Side-chain swaps in a minibinder against a Flavobacteriaceae GNAT acetyltransferase domain protein

The surface covered by the binder was a stretch of β-strands, rich in aromatic and other nonpolar side chains, bordered by loops and a small part of a helix. It belonged to an acetyltransferase (GNAT) domain-containing protein from Flavobacteriaceae, and the binder was a 75-residue minibinder with three helices. All structures and binding effects described here were computed by prediction, and none was measured at the bench.

Target sequence: MLTFKQIKPDNVVVMRHKVLRMGQPIETCSFEGDLDEGTKHFGAFLNNELVGAVTMMLKKTNTYKVHPVYRLTGLSVEQKHQHKHIGKRLLHFAEENISRKGTVMIWCFARDYAVPFYKKSGYQLNVQKVVIPHIGSHRIMFKFVPK

Starting binder sequence: MTKKEQFRRSMRKGFAAQERILRRSKDPGARDALKFVLASRDEFEREIAASLAYGRELKGKKPSSPLFDFFRELL

Here is the predicted structure of the unmutated complex.
Amino acid sequence: MLTFKQIKPDNVVVMRHKVLRMGQPIETCSFEGDLDEGTKHFGAFLNNELVGAVTMMLKKTNTYKVHPVYRLTGLSVEQKHQHKHIGKRLLHFAEENISRKGTVMIWCFARDYAVPFYKKSGYQLNVQKVVIPHIGSHRIMFKFVPK
Amino acid sequence: MTKKEQFRRSMRKGFAAQERILRRSKDPGARDALKFVLASRDEFEREIAASLAYGRELKGKKPSSPLFDFFRELL
Repeated sequence: MLTFKQIKPDNVVVMRHKVLRMGQPIETCSFEGDLDEGTKHFGAFLNNELVGAVTMMLKKTNTYKVHPVYRLTGLSVEQKHQHKHIGKRLLHFAEENISRKGTVMIWCFARDYAVPFYKKSGYQLNVQKVVIPHIGSHRIMFKFVPK
Repeated sequence: MTKKEQFRRSMRKGFAAQERILRRSKDPGARDALKFVLASRDEFEREIAASLAYGRELKGKKPSSPLFDFFRELL
């Protein structure tokens, strides 16, 4: 039985280590902003076992103050479950949660291989390609989610 | 179809999809989000038109775009 719920930072660190940073120190799986007010973490559970996670970080901006702005990061689903649409459904659950009080804007850094997944989830590519010395070549993708 | 044409088609599909969702919403905030998306789509189309026109591209001047300015701030 597949279920979704908001989870604590400690839970996402474990999932990030398994899926995104295997073989690296677990300390690298705690992201800046994980404990910030307004940051929410969400988990997917299959038969009560955590099998996926995603994080939505509320960000302050100077140039766009009409809606809350969230950074989507840490989207991860265990490899053996990646053919079950868990990532798309978990992301949808997270989006519905953060948009309950009104329209929000969500953005993420996406590596090229993840772009098709985010497009299928309703995210739009930014026209400019971003190359950041510390992060490398990424695409920015964004989505507005109304209430 | 060239890689550039495929990219442009994909961008237009993305704008259209968000516009459709935002137009259907009764949330007042969706109207402001729609304005942002429409402005960003218009800037995208102006960049394509400028890329095809001699004079505008050679000057290198681009107006600010809500989308570009917003993401530039976040980086």

In the starting model, binder helix 1 ran from target K119, Q124 and L125 to target F144 and P146. The following loop and helix 2 met target Y64, H67, T103 and again F144, while helix 3 covered target M105, W107, I140 and F142 and the loop around target T61. Each mutant was made from the incumbent, meaning the best design up to that point, and every swap refers to a binder position.

1. Versus the incumbent, M11L was predicted to bind worse. Binder M11, in helix 1, rested against target L125, and leucine did the same. Elsewhere, binder L67 picked up a contact with target F144, while binder A33 lost its backbone hydrogen bond to target H67. Leucine is as nonpolar as methionine but shorter and branched, so it may have seated the helix a little differently, although the local contact did not explain the loss. The starting design remained the incumbent.

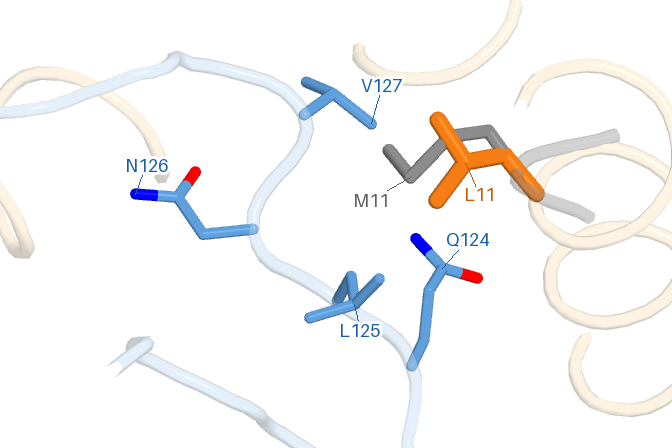
The M11L swap beside target Q124, L125, N126 and V127, with the old side chain in gray, the new one in orange and target residues in blue. These views use one predicted model apiece and draw its polar contacts as dashes; the text follows the consensus of the predictions, so the two can differ.

2. The A33M mutant was predicted to be far looser than the incumbent. Binder A33, in helix 2, had nestled against target H67 and F144 and made a backbone hydrogen bond to H67. With methionine there, the binder could not be placed with confidence. An alanine that touches the target usually marks a close approach of the backbone, and a long side chain probably had no room. The swap was dropped.

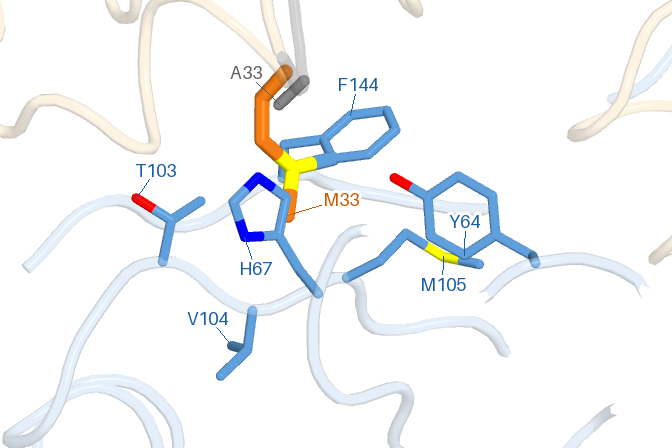
The A33M swap among target Y64, H67, T103, M105 and F144.

3. With F36R, the modelled hold of the binder on the target loosened greatly. Binder F36, a turn further along helix 2, had lain against the rings of target Y64 and F144. The mutant gave no reliable bound arrangement, so its contacts could not be read. A likely cause was the cost of stripping water from a charged group and setting it in a largely nonpolar patch. Arginine was not kept.

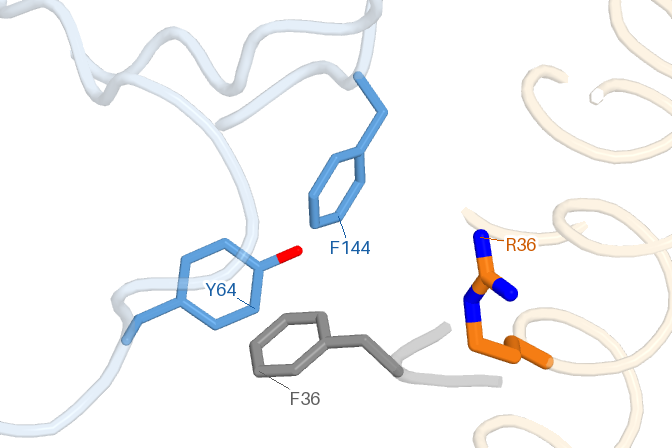
The F36R mutant laid onto the earlier design's pose, with target Y64 and F144.

4. G29I sharply reduced predicted target engagement relative to the incumbent. Binder G29 sat at the start of helix 2, where it formed a backbone hydrogen bond with target H67, and the isoleucine mutant had no trustworthy position on the target. Glycine lets a main chain come very near its partner, whereas isoleucine branches right beside the backbone and may have obstructed that approach. The incumbent kept its glycine.

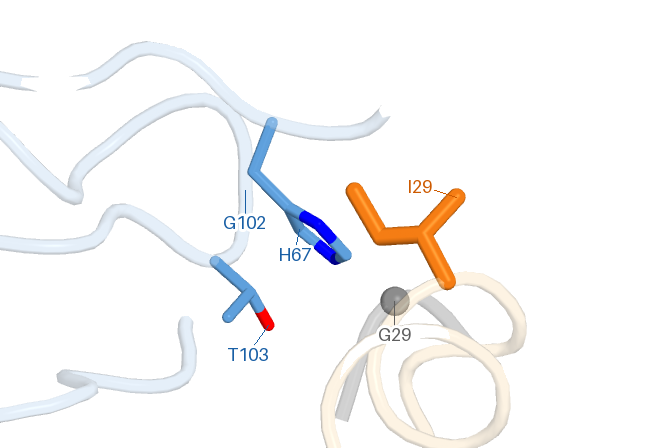
The G29I swap near target H67, G102 and T103.

5. Grafting A30S onto the incumbent loosened its predicted grip on the target. Binder A30, in helix 2, made a backbone hydrogen bond to target T103, and serine preserved it without adding anything. The contacts therefore did not account for the result. An unpartnered hydroxyl, or serine's weaker preference for a helix, could have been responsible. Alanine stayed.

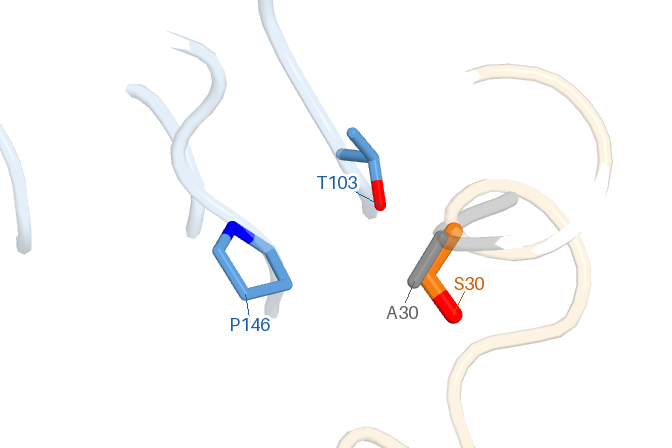
The A30S swap with target T103 and P146.

6. Compared with the incumbent, Q18N was expected to bind worse. Binder Q18 reached from helix 1 to hydrogen bond with the backbone of target F142 and F144. Asparagine carries the same amide on a side chain one carbon shorter, and with it the placement of the binder became uncertain. Backbone groups in a strand can hardly move to meet a partner, so the shorter amide plausibly fell out of reach. The swap was set aside.

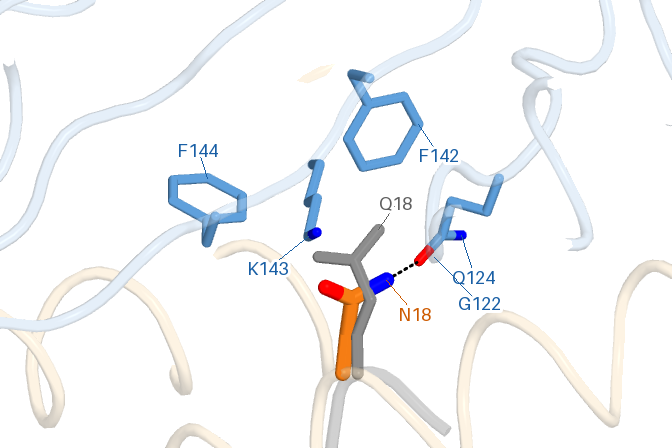
The Q18N swap facing target G122, Q124, F142, K143 and F144.

7. M11S gave a binder computed to be looser than the incumbent. The methionine in helix 1 had leaned on target L125, and no dependable complex emerged with serine. A small polar side chain presumably could not cover that nonpolar neighbor. Since leucine had also fallen short, the position seemed to favor the length and flexibility of methionine as well as its greasiness, and binder M11 was retained.

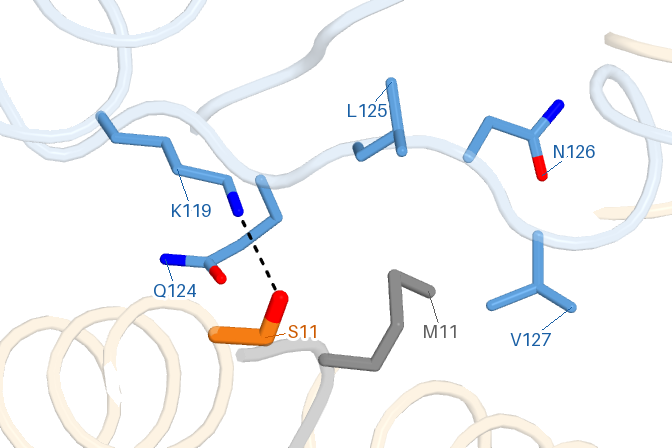
The M11S swap near target K119, Q124, L125, N126 and V127.

8. With G29H, the predicted hold on the target weakened. The backbone hydrogen bond from binder G29 to target H67 disappeared, and the binder settled in a different pose, with the histidine against target F144. That contact belonged to a rearranged complex and could not be read as an addition to the old interface. The ring may have fitted poorly where glycine had been, and it was not carried forward.

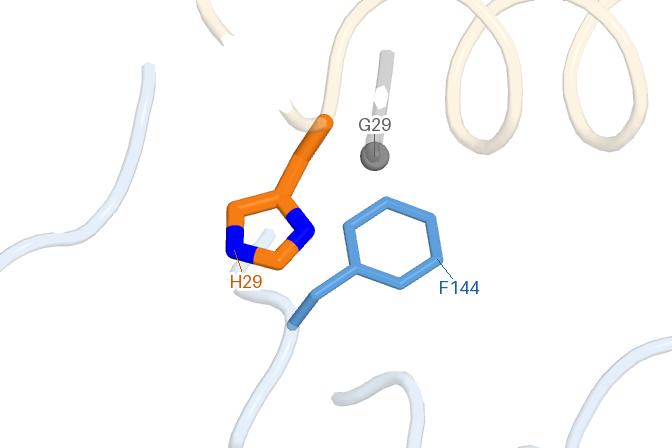
The G29H swap and target F144, with the old binder laid onto the new pose.

9. The computed effect of G29E was reduced target engagement relative to the incumbent. Glutamate kept the backbone hydrogen bond to target H67, pressed against that residue, and hydrogen bonded to the backbone of target T103. Farther away, binder L67 gained contact with target F144, but binder F15 lost its backbone hydrogen bond to target Q124. Richer local contacts thus did not make a better design. Taken with isoleucine and histidine, the result suggested that accommodating a sizeable side chain here cost more than it returned, and glycine stayed.

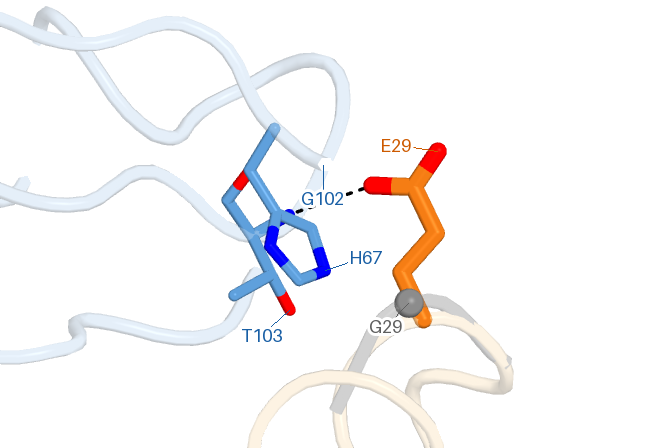
The G29E swap beside target H67, G102 and T103.

10. Putting Q18F into the incumbent greatly loosened its modelled grip. Phenylalanine has no side-chain group able to replace the hydrogen bonds from binder Q18 to the backbone of target F142 and F144, and no convincing docked structure was found. The ring probably crowded the strand while leaving its polar groups unpaired. Together with the asparagine mutant, this pointed to a need for both polarity and reach, and glutamine was kept.

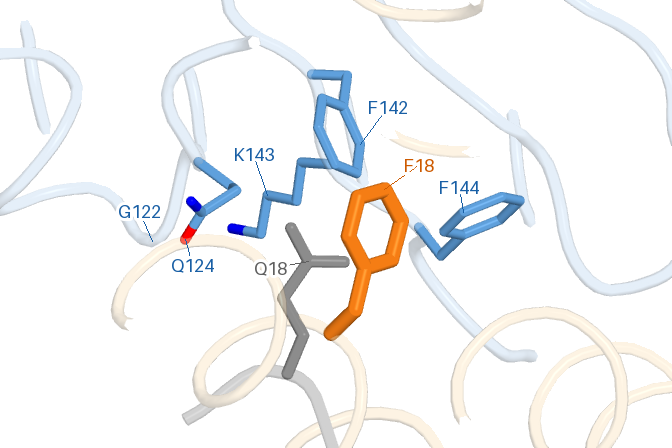
The Q18F mutant laid onto the earlier design's pose, with target G122, Q124, F142, K143 and F144.

11. Versus the incumbent, L22R was predicted to bind far worse. Binder L22, late in helix 1, had covered target F144 and P146, and with arginine the binding geometry was left unresolved. Neither of those target side chains offers a countercharge. As with F36R, placing a charge beside target F144 appeared to spoil a nonpolar contact. The starting design was still the incumbent.

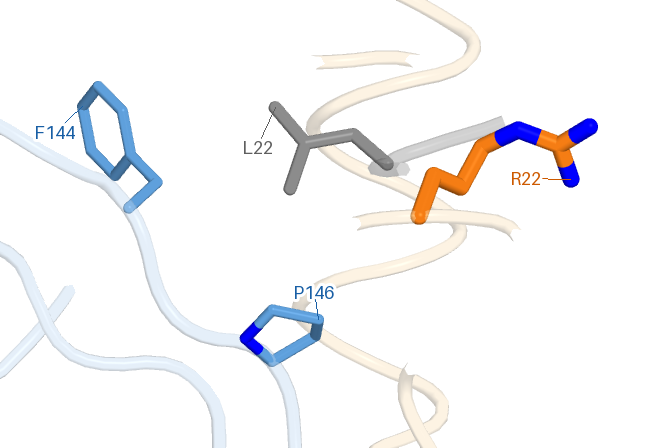
The L22R mutant laid onto the earlier design's pose, with target F144 and P146.

12. The F70L mutant was predicted to be tighter than the incumbent. Binder F70, in helix 3, had touched target T61, Y64, V69 and M105; leucine gave up V69, kept the others and added target T63. Nearby, binder L74 gained contact with target T61 and binder L75 with target W107, while binder M11 reached target N126. The smaller side chain, still nonpolar, may have let the end of helix 3 settle more closely. This mutant became the incumbent.

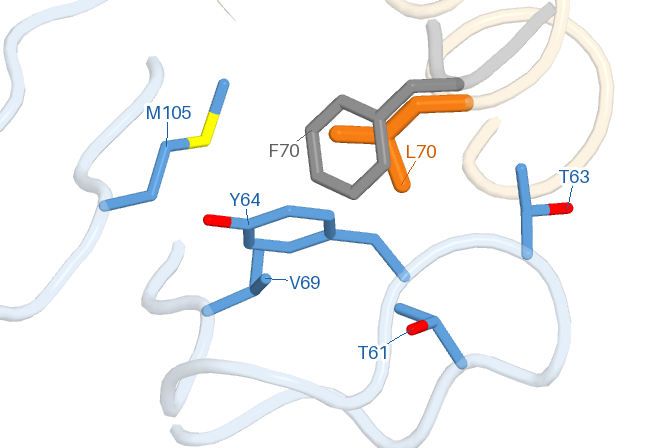
The F70L swap among target T61, T63, Y64, V69 and M105.

13. With F36M, the modelled hold of the binder on the target tightened. Methionine lay against target Y64 and F144, just as phenylalanine had. Binder Q18 added a hydrogen bond to the backbone of target G122, binder D27 met target G102, and binder F7 regained target L125, although binder M11 lost target N126. Set beside the arginine result, this suggested that the site needed a nonpolar side chain but not a ring, and that a flexible one eased the fit elsewhere. The new incumbent carried F36M and F70L.

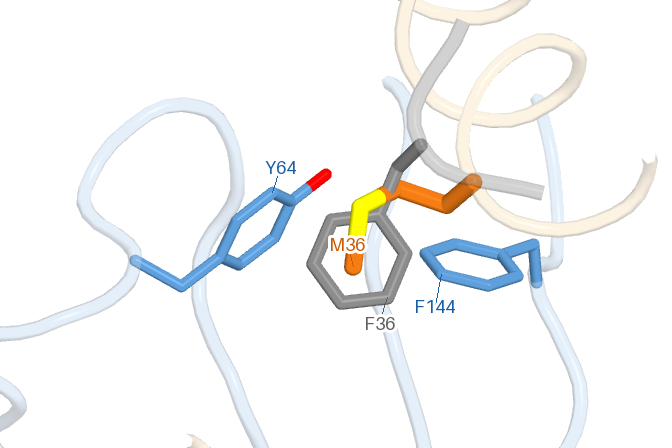
The F36M swap against target Y64 and F144.

14. Y54P improved predicted target engagement relative to the incumbent. Binder position 54 lay in a loop between helices 2 and 3, and neither tyrosine nor proline made lasting contact with the target. Binder M11 gained a backbone hydrogen bond to target Q124 and lost contact with target V127, and binder P63 left target Q128. These shifts did not clearly explain the gain. Proline restricts the backbone and may have steadied the loop in a shape suited to binding. Y54P joined F36M and F70L in the incumbent.

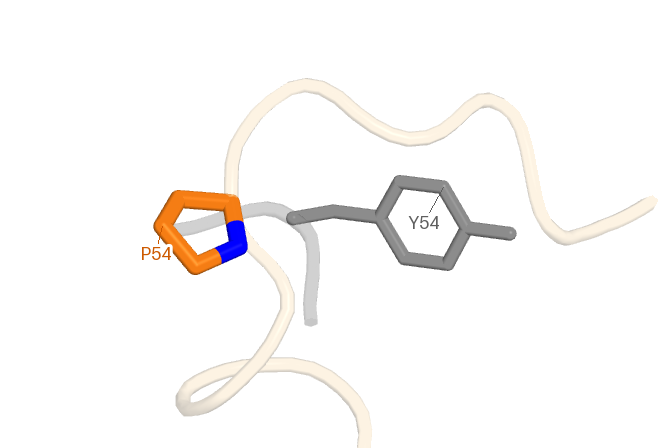
The Y54P swap, with no target residue near enough to be drawn.

15. Grafting F71G onto the incumbent severely loosened its predicted grip. Binder F71, in helix 3, had been seated among target M105, W107, N126 and I140, whereas glycine only grazed I140. Binder L75 also lost target I140, and a new contact between binder L67 and target F144 did not compensate. Removing the ring probably left a hollow over the nonpolar strand surface, and glycine may have weakened the helix too. The swap was discarded.

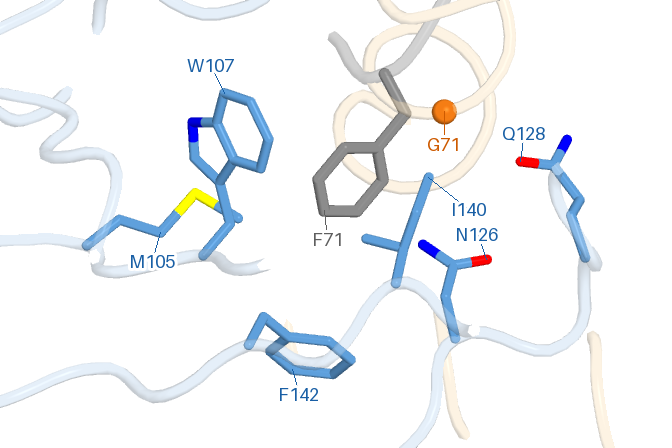
The F71G swap among target M105, W107, N126, Q128, I140 and F142.

16. Against the incumbent, F15N was computed to bind far worse. Binder F15, in helix 1, lay on target Q124 and made a backbone hydrogen bond to it; asparagine still touched and hydrogen bonded to that residue. However, binder Q18 lost its bonds to the backbone of target G122 and F142 and bonded to target Q124 instead, while binder M11 lost its backbone bond to Q124. New contacts from binder M11 to target K119 and from binder S40 to target F142 did not offset this. The ring may have held helix 1 in register for its neighbors, and it was kept.

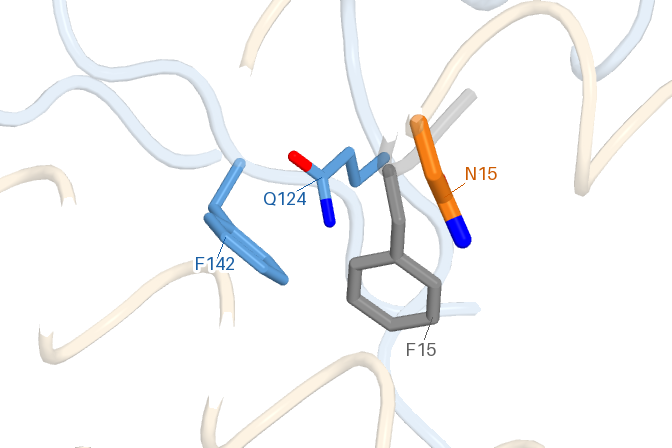
The F15N swap with target Q124 and F142.

17. L22F gave a binder expected to be far looser than the incumbent. Phenylalanine kept the contacts of binder L22 with target F144 and P146 and added target T103. Binder M11, S40 and E47 also gained contacts with target K119, F142 and V127, respectively. Yet the same hydrogen bonds vanished as with F15N, from binder M11 to target Q124 and from binder Q18 to target G122 and F142. The larger side chain plausibly levered helix 1 out of place. With arginine also disfavored, size seemed to matter here along with nonpolar character, and leucine stayed.

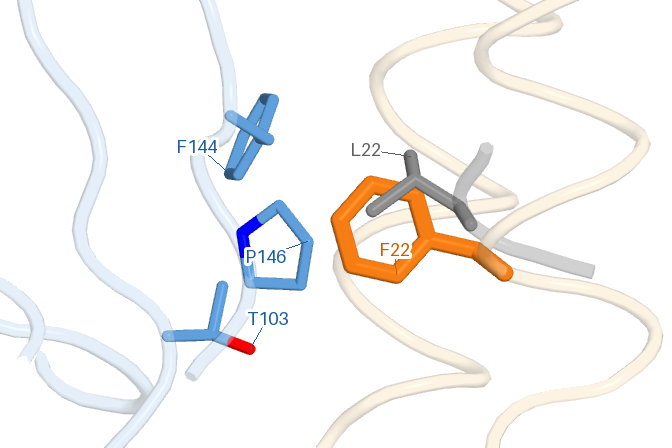
The L22F swap beside target T103, F144 and P146.

The best design overall combined F36M, Y54P and F70L. It was predicted to bind far better than the starting design, and its interface was modelled with confidence.

Final binder sequence: MTKKEQFRRSMRKGFAAQERILRRSKDPGARDALKMVLASRDEFEREIAASLAPGRELKGKKPSSPLFDLFRELL

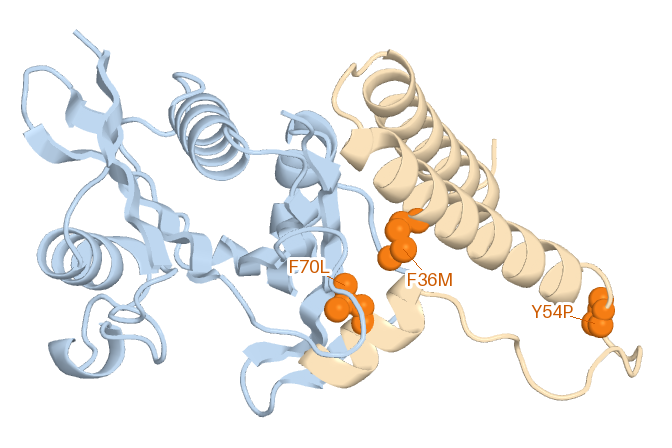
The whole final complex, with the target in pale blue, the binder in pale orange and the side chains changed by F36M, Y54P and F70L as orange spheres.

The predictions favored a binder that covered the target's nonpolar surface with side chains of closely matched size. Around target F144, that meant leucine at binder position 22, a small alanine at 33 and a flexible methionine at 36. On helix 3, it meant leucine at 70 and a large ring at 71, over target M105, W107 and I140. Along helix 1, the models preferred methionine at 11 against target L125, phenylalanine at 15 against target Q124, and glutamine at 18 to reach the backbone of target G122, F142 and F144. They also favored glycine at binder position 29 and alanine at 30, next to target H67 and T103, and proline at binder position 54, away from the interface.

The changes to avoid, by these predictions, were a positive charge at binder position 22 or 36, added bulk at 22, 29 or 33, loss of the ring at 15 or 71, and a shorter or nonpolar side chain at 18. Mutants that gained contacts while losing the backbone hydrogen bonds along helix 1 were consistently predicted to bind worse.